Engineer: How does a nanobody cover a patch where greasy and aromatic side chains lie among charged ones, without stranding polar groups away from water? The target is a bacterial helix-turn-helix transcriptional regulator.

Target sequence: MFFLDAVQEKRITAIFQYMLEEMQSDYLYKYDLLRNYLQLLVHEALKITPHTISIRQQNAAERITANFFERMEREFPIDSPGRQLALRAAGDYAQALAVHVNHLNHAVREVTGKSTSTHIADRILQEAKALLRHTDWPVATIANCLGFESSNYFSGFFKKQTGHAPRHVRTHVL

Starting nanobody: QVQLVESGGGLVQAGGSLRLSCAASGSISSNYYMGWYRQAPGKQRELVAAINFIDYEFYADSVKGRFTLSRDNAKNTVYLQMNSLKPEDTAVYYCNVKSRGDYWGQGTQVTVSS

The two are predicted to dock like this:
Amino acid sequence: MFFLDAVQEKRITAIFQYMLEEMQSDYLYKYDLLRNYLQLLVHEALKITPHTISIRQQNAAERITANFFERMEREFPIDSPGRQLALRAAGDYAQALAVHVNHLNHAVREVTGKSTSTHIADRILQEAKALLRHTDWPVATIANCLGFESSNYFSGFFKKQTGHAPRHVRTHVL
Amino acid sequence: QVQLVESGGGLVQAGGSLRLSCAASGSISSNYYMGWYRQAPGKQRELVAAINFIDYEFYADSVKGRFTLSRDNAKNTVYLQMNSLKPEDTAVYYCNVKSRGDYWGQGTQVTVSS
Repeated sequence: MFFLDAVQEKRITAIFQYMLEEMQSDYLYKYDLLRNYLQLLVHEALKITPHTISIRQQNAAERITANFFERMEREFPIDSPGRQLALRAAGDYAQALAVHVNHLNHAVREVTGKSTSTHIADRILQEAKALLRHTDWPVATIANCLGFESSNYFSGFFKKQTGHAPRHVRTHVL
Repeated sequence: QVQLVESGGGLVQAGGSLRLSCAASGSISSNYYMGWYRQAPGKQRELVAAINFIDYEFYADSVKGRFTLSRDNAKNTVYLQMNSLKPEDTAVYYCNVKSRGDYWGQGTQVTVSS
């Protein structure tokens, strides 16, 4: 979403007006000139993006939250039964992002309305469904990959979140 | 290095209650897992209740509805409230914390008389 001030709006409007005038002209190289006006518009757009957005604590929290989600997605997909999550708790992500865990947790809750651990749990559930549907790995192997202490622990979590045992998802198209 | 000290065990009549606590000494910067295990004589150690890195609480079927976890992060302590105790709950109860290391307490005896 772009926010334009009055000066930026005038410049962009003027460039469009020059293009419209040139389209109606008999100038021998009018299409070269129109190309140059287009390049001016590209550069005006480049000036607007991160430089014109007012940077507030809200924008800083959005950057931290985006970095958290980007880093979390690097943990997935789990591509082999021998692999486990390298980052698990919110503190692990905070360390990887070089921020204090309280700052990460506050930013994520402010931007999303949910805790950091809730987001991690939601992504784990998404991966659990994918592994159950698309692999033949034992449930205990999936549980271990996703950081659960036991298959019973994982199955309890999965059933609470989905209403179904892991075996049910594996045997039914949902 | 982290040391765990369990307390709150003892002798109680069936139907009674006990509250176990597990206090961590030393620095735990990131806890992946905090769990209570128990071991009765001649049996294997079993998981009773735990909370993990996504704040999901697990309870063994034999204790669901009777046992409740809680924690006080300021005191670095986890509690196990045990209600409606049965003779079958008699065991040594161990606290386990997993973070970058795997730490165990020395255990506290819980004895439930019929």

Analyst: The structures and binding effects here are all computed, not measured. Numbering runs sequentially along each chain, without an antibody scheme. Each mutant is compared with the reference, the best design up to that point.

Engineer: The binder's Phe58, in CDR2, rests against the target's Asn152 and Tyr153. Is binding lost with Phe58 to Val?

Analyst: Yes, predicted binding declines. Val58 keeps Tyr153 but misses Asn152, and the binder's Ala50 also loses hold of Tyr153. Valine is probably too short to cover this surface.

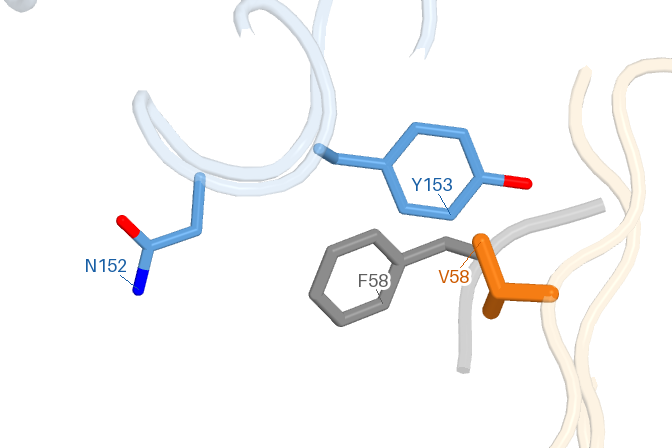
Phe58 to Val beside Asn152 and Tyr153, with the old side chain gray, the new one orange and target residues blue. The close-ups each come from a single predicted structure, whose polar contacts are dashed; the text counts only contacts that most of the models share.

Engineer: Ile54, also in CDR2, nestles among the target's Ile120, Ala121, Phe148 and Phe157. Estimate the effect of Ile54 to Val.

Analyst: It likely impairs binding severely. No reliable docking emerges. Removing even one carbon may leave this hydrophobic pocket underfilled.

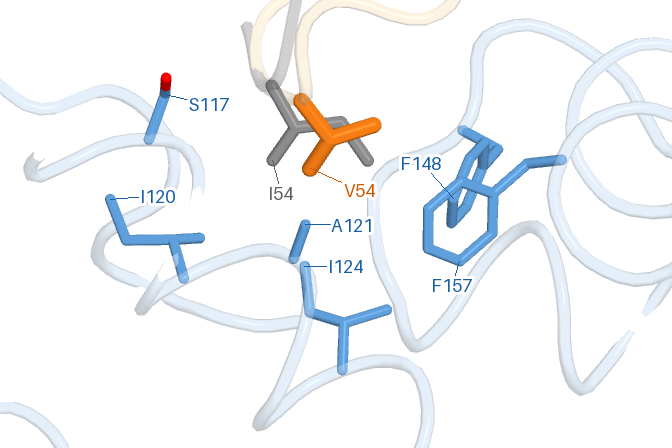
Ile54 to Val among the target's Ile120, Ala121, Phe148 and Phe157.

Engineer: In CDR1, Tyr33 lies against the target's Glu149 and Tyr153. Does Tyr33 to Lys strengthen or weaken the complex?

Analyst: It weakens the modelled complex greatly, leaving its arrangement uncertain. Lysine could in principle pair with Glu149, but that apparently does not make up for the ring's packing.

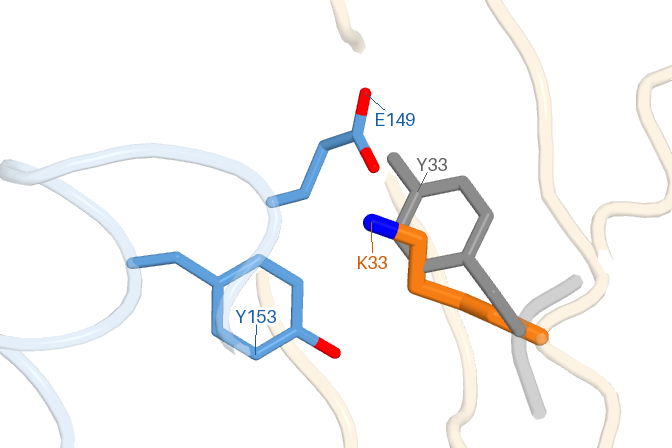
Tyr33 to Lys, overlaid on the reference pose near the target's Glu149 and Tyr153.

Engineer: CDR1's Tyr32 touches the target's Arg88 and Asp92, hydrogen-bonding to the latter. Does the Tyr32 to Trp mutant retain less affinity than the reference?

Analyst: No, it is predicted to hold more, and it becomes the reference. Trp32 keeps the Arg88 contact and the hydrogen bond, though it no longer packs against Asp92. Its broader ring may suit arginine's flat, cationic end better.

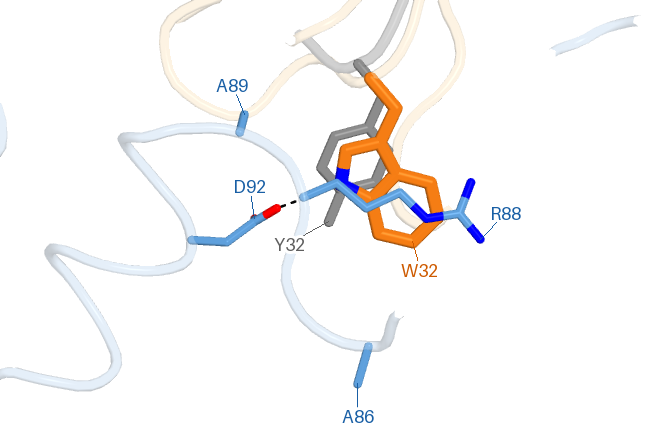
Tyr32 to Trp beside the target's Arg88 and Asp92.

Engineer: Say what Tyr33 to Glu does, replacing the ring that meets Glu149 and Tyr153.

Analyst: It loosens the predicted interaction sharply. Glu33 forms a salt bridge with the target's Arg88, and the binder's Asn31 gains a hydrogen bond to Asp92. But Trp32 loses both those partners, and Ala50 loses its backbone hydrogen bond to Tyr153. The acid, perhaps repelled by Glu149, seems to pull the loop out of place.

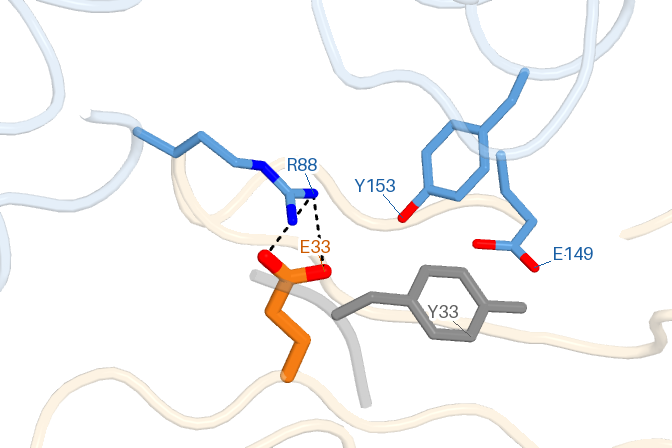
Tyr33 to Glu with the target's Arg88, Glu149 and Tyr153.

Engineer: Is binding preserved with Tyr33 to Gln, which puts a neutral amide by the same target pair?

Analyst: No, predicted binding is much reduced, with no trustworthy placement. Unwanted charge therefore seems not to be the whole explanation at this position.

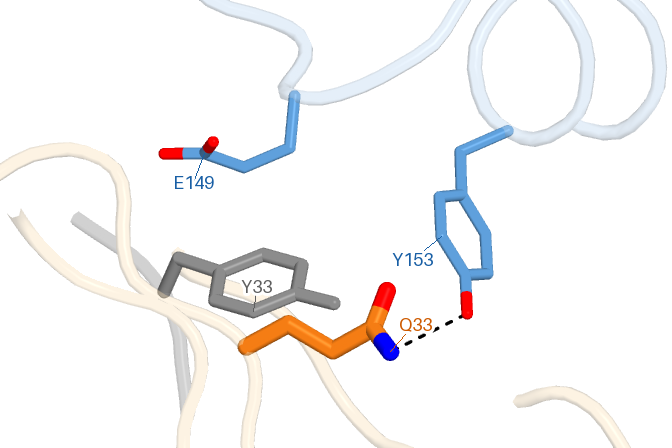
Tyr33 to Gln near the target's Glu149 and Tyr153.

Engineer: Is binding lost with Tyr33 to Ala, leaving only a methyl facing Glu149 and Tyr153?

Analyst: Yes, it is expected to fall steeply, and the docking is unresolved. Alanine is unlikely to clash, so the ring probably contributes something in this reference that needs replacing.

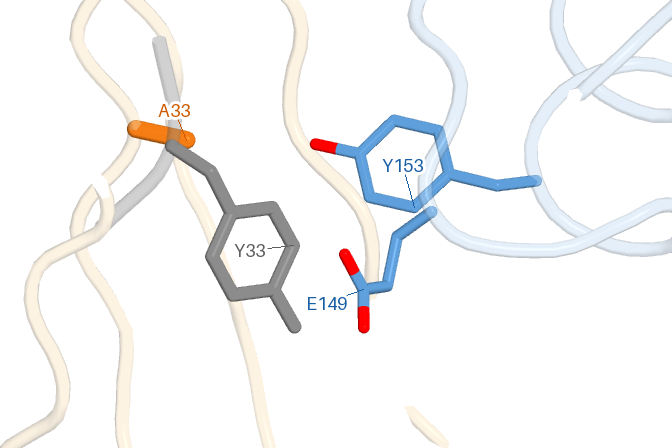
Tyr33 to Ala, overlaid on the reference pose near the target's Glu149 and Tyr153.

Engineer: Estimate the effect of Ile54 to Leu, in the pocket lined by Ile120, Ala121, Phe148 and Phe157.

Analyst: It likely impairs binding badly, and no dependable complex appears. Leucine matches isoleucine in size but branches farther from the backbone, which suggests the pocket selects for shape.

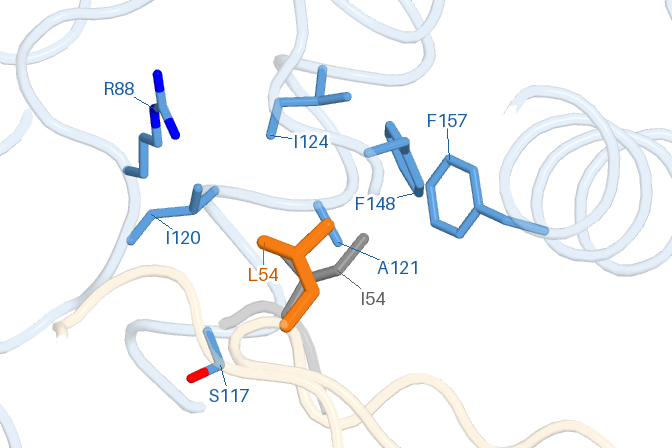
Ile54 to Leu among the target's Ile120, Ala121, Phe148 and Phe157.

Engineer: With Trp32 now present, does Ile54 to Val in that pocket strengthen or weaken the complex?

Analyst: It weakens it heavily in the prediction, again without a credible pose. The improvement in CDR1 apparently cannot offset poorer filling here.

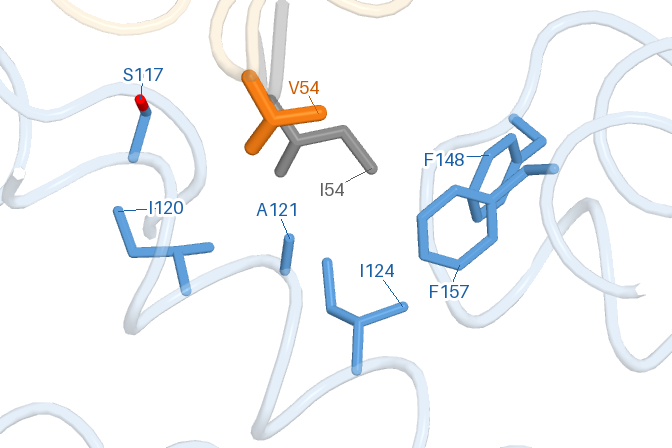
Ile54 to Val, overlaid on the reference pose by the target's Ile120, Ala121, Phe148 and Phe157.

Engineer: Glu57 in CDR2 only grazes the target's Tyr153. Does the Glu57 to Phe mutant retain less affinity?

Analyst: Yes, far less is predicted, and its position on the target is uncertain. So slight a contact does not explain the drop.

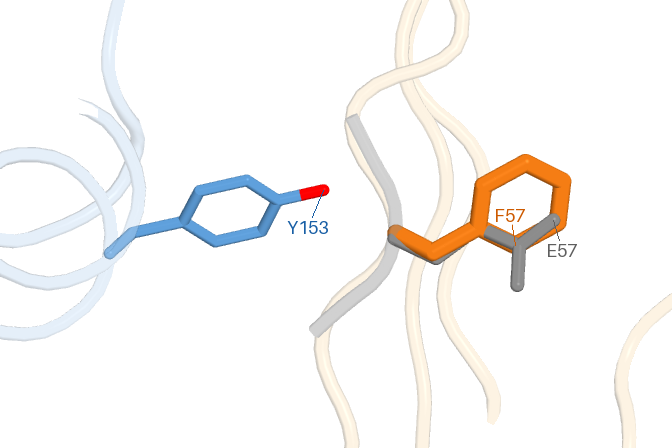
Glu57 to Phe, overlaid on the reference pose near the target's Tyr153.

Engineer: CDR2's Phe53 contacts the target's Arg88, Ala89, Ile120, Ile124 and Gly147. Say what Phe53 to Tyr does.

Analyst: It loosens the computed interaction drastically, with no convincing fit. The added hydroxyl may crowd this largely nonpolar recess, or be buried without a partner.

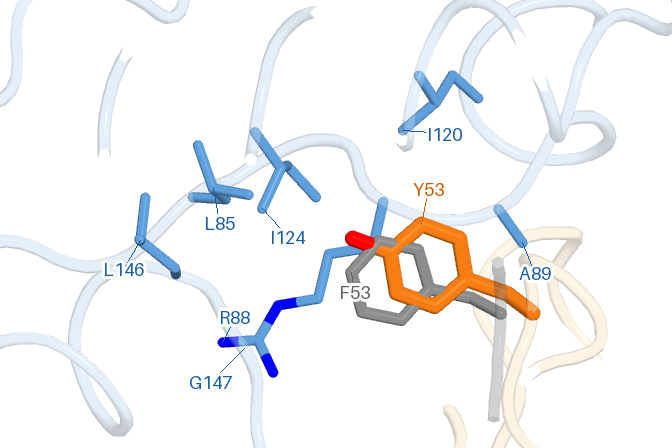
Phe53 to Tyr, overlaid on the reference pose by the target's Arg88, Ala89, Ile120, Ile124 and Gly147.

Engineer: Is binding preserved with Ile54 to Arg, among Ile120, Ala121, Phe148 and Phe157?

Analyst: No, the prediction has it greatly reduced and gives no firm placement. A long, charged side chain presumably suits neither the pocket's shape nor its oily lining.

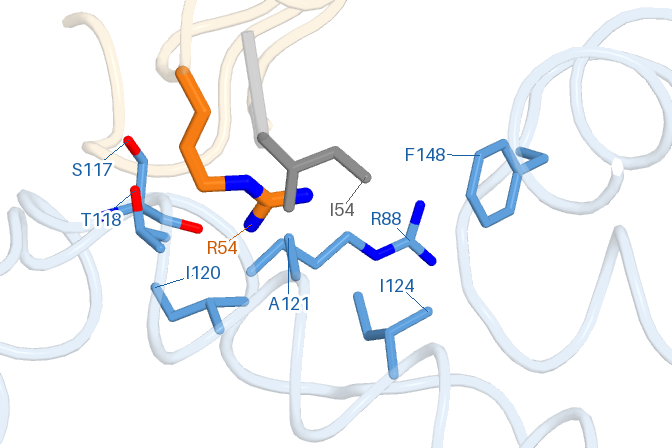
Ile54 to Arg, overlaid on the reference pose by the target's Ile120, Ala121 and Phe148.

Engineer: Tyr56 in CDR2 lies along the target's Tyr153, Gly156, Phe157 and Lys160. It hydrogen-bonds to the backbone at Gly156 and Phe157, and has a backbone hydrogen bond with Tyr153. Is binding lost with Tyr56 to Phe?

Analyst: No, it is predicted to gain, and this becomes the reference. Phe56 keeps the packing and the bond with Tyr153, giving up those to Gly156 and Phe157. They may never have repaid the cost of taking the hydroxyl out of water.

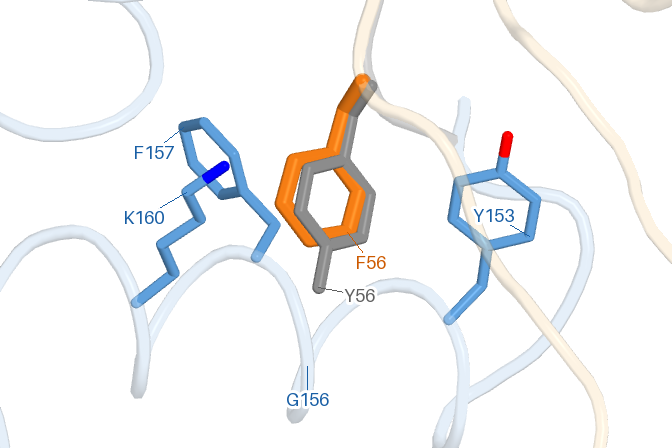
Tyr56 to Phe against the target's Tyr153, Gly156, Phe157 and Lys160.

Engineer: On this reference, Tyr33 still meets Glu149 and Tyr153. Estimate the effect of Tyr33 to Gln.

Analyst: It likely impairs binding severely, and the docking stays doubtful. Phe56 does not appear to compensate for the missing ring.

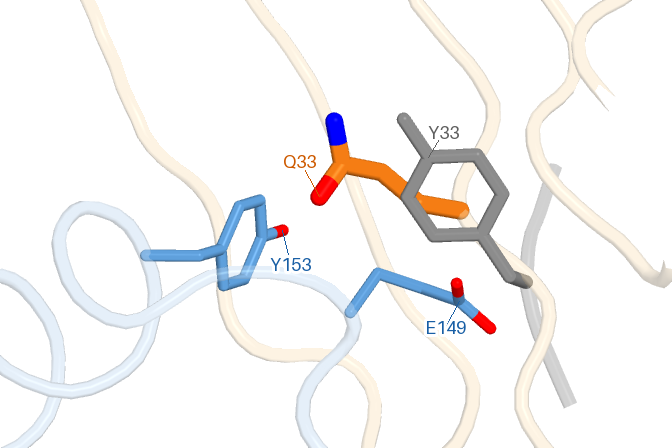
Tyr33 to Gln beside the target's Glu149 and Tyr153.

Engineer: Ile54 likewise keeps its pocket partners. Does Ile54 to Val strengthen or weaken the complex here?

Analyst: It weakens the modelled complex greatly, though this time a pose emerges. Val54 touches Ala121 and Phe157 but misses Ile120 and Phe148, supporting the idea of an underfilled pocket. Salt bridges from CDR3 also disappear, Lys98 to the target's Glu149 and Arg100 to its Asp92.

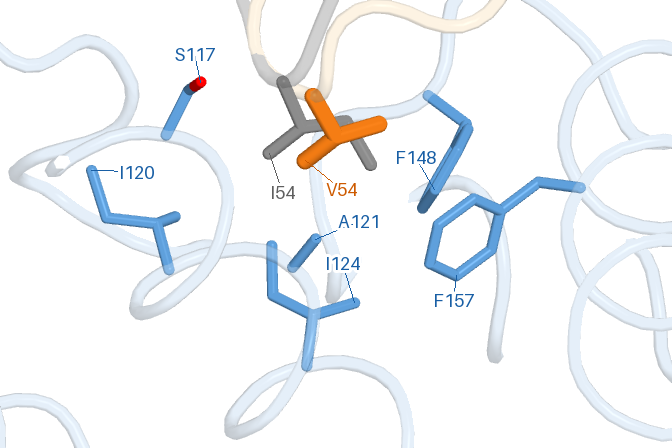
Ile54 to Val with the target's Ile120, Ala121, Phe148 and Phe157.

Engineer: In CDR1, Asn31 just brushes the target's Ala89, while Tyr33 lies against Glu149 and Tyr153. Does a mutant combining Asn31 to Met and Tyr33 to Gln retain less affinity?

Analyst: No, it is predicted to hold more, and it becomes the reference. Gln33 hydrogen-bonds to Glu149, as does the binder's framework Tyr37, while Lys98 lets go of that acid. Framework Leu47 now meets Tyr153, perhaps standing in for the lost ring.

Gln33 alone fares far worse on the same reference, so Met31 matters in this pairing. Yet it still only skims Ala89, so its contacts do not explain why, and it is never tested alone.

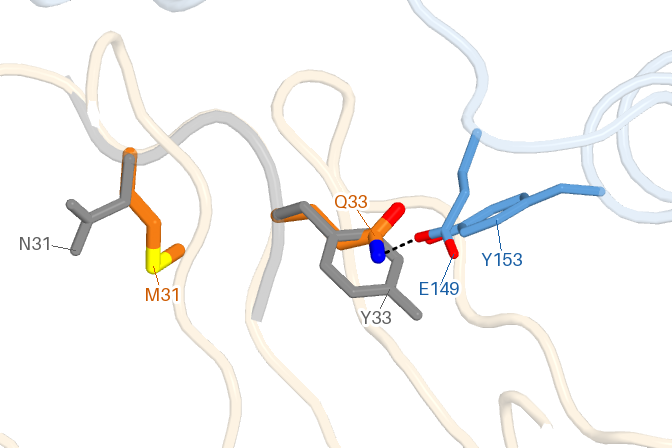
Tyr33 to Gln, in the mutant also carrying Asn31 to Met, near the target's Glu149 and Tyr153.

Engineer: Which design is best overall?

Analyst: That one, carrying Met31, Trp32, Gln33 and Phe56. It is predicted to bind far better than the start, with a confidently modelled interface.

Final sequence: QVQLVESGGGLVQAGGSLRLSCAASGSISSMWQMGWYRQAPGKQRELVAAINFIDFEFYADSVKGRFTLSRDNAKNTVYLQMNSLKPEDTAVYYCNVKSRGDYWGQGTQVTVSS

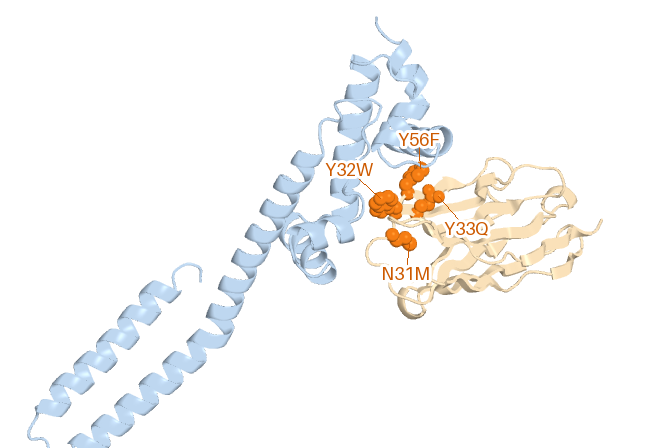
The whole final complex, with the target pale blue, the binder pale orange and side chains that differ from the start as orange spheres.

Engineer: What does this target want from a binder?

Analyst: The predictions favor a closely fitted nonpolar CDR2: Phe53 against the target's Ile120 and Ile124, Ile54 between Ile120, Ala121, Phe148 and Phe157, and Phe56 and Phe58 around Tyr153.

Around that core they favor partners for the target's charges. Trp32 lies against Arg88 and joins Ser30 and Arg100 in engaging Asp92, while Gln33 and Tyr37 hydrogen-bond to Glu149. Position 33 does well as tyrosine, or as glutamine when Met31 accompanies it.

They disfavor ring hydroxyls at 53 and 56, a shorter, rebranched or charged residue at 54, valine at 58, phenylalanine in place of Glu57, and lysine, glutamate, alanine or a lone glutamine replacement at 33.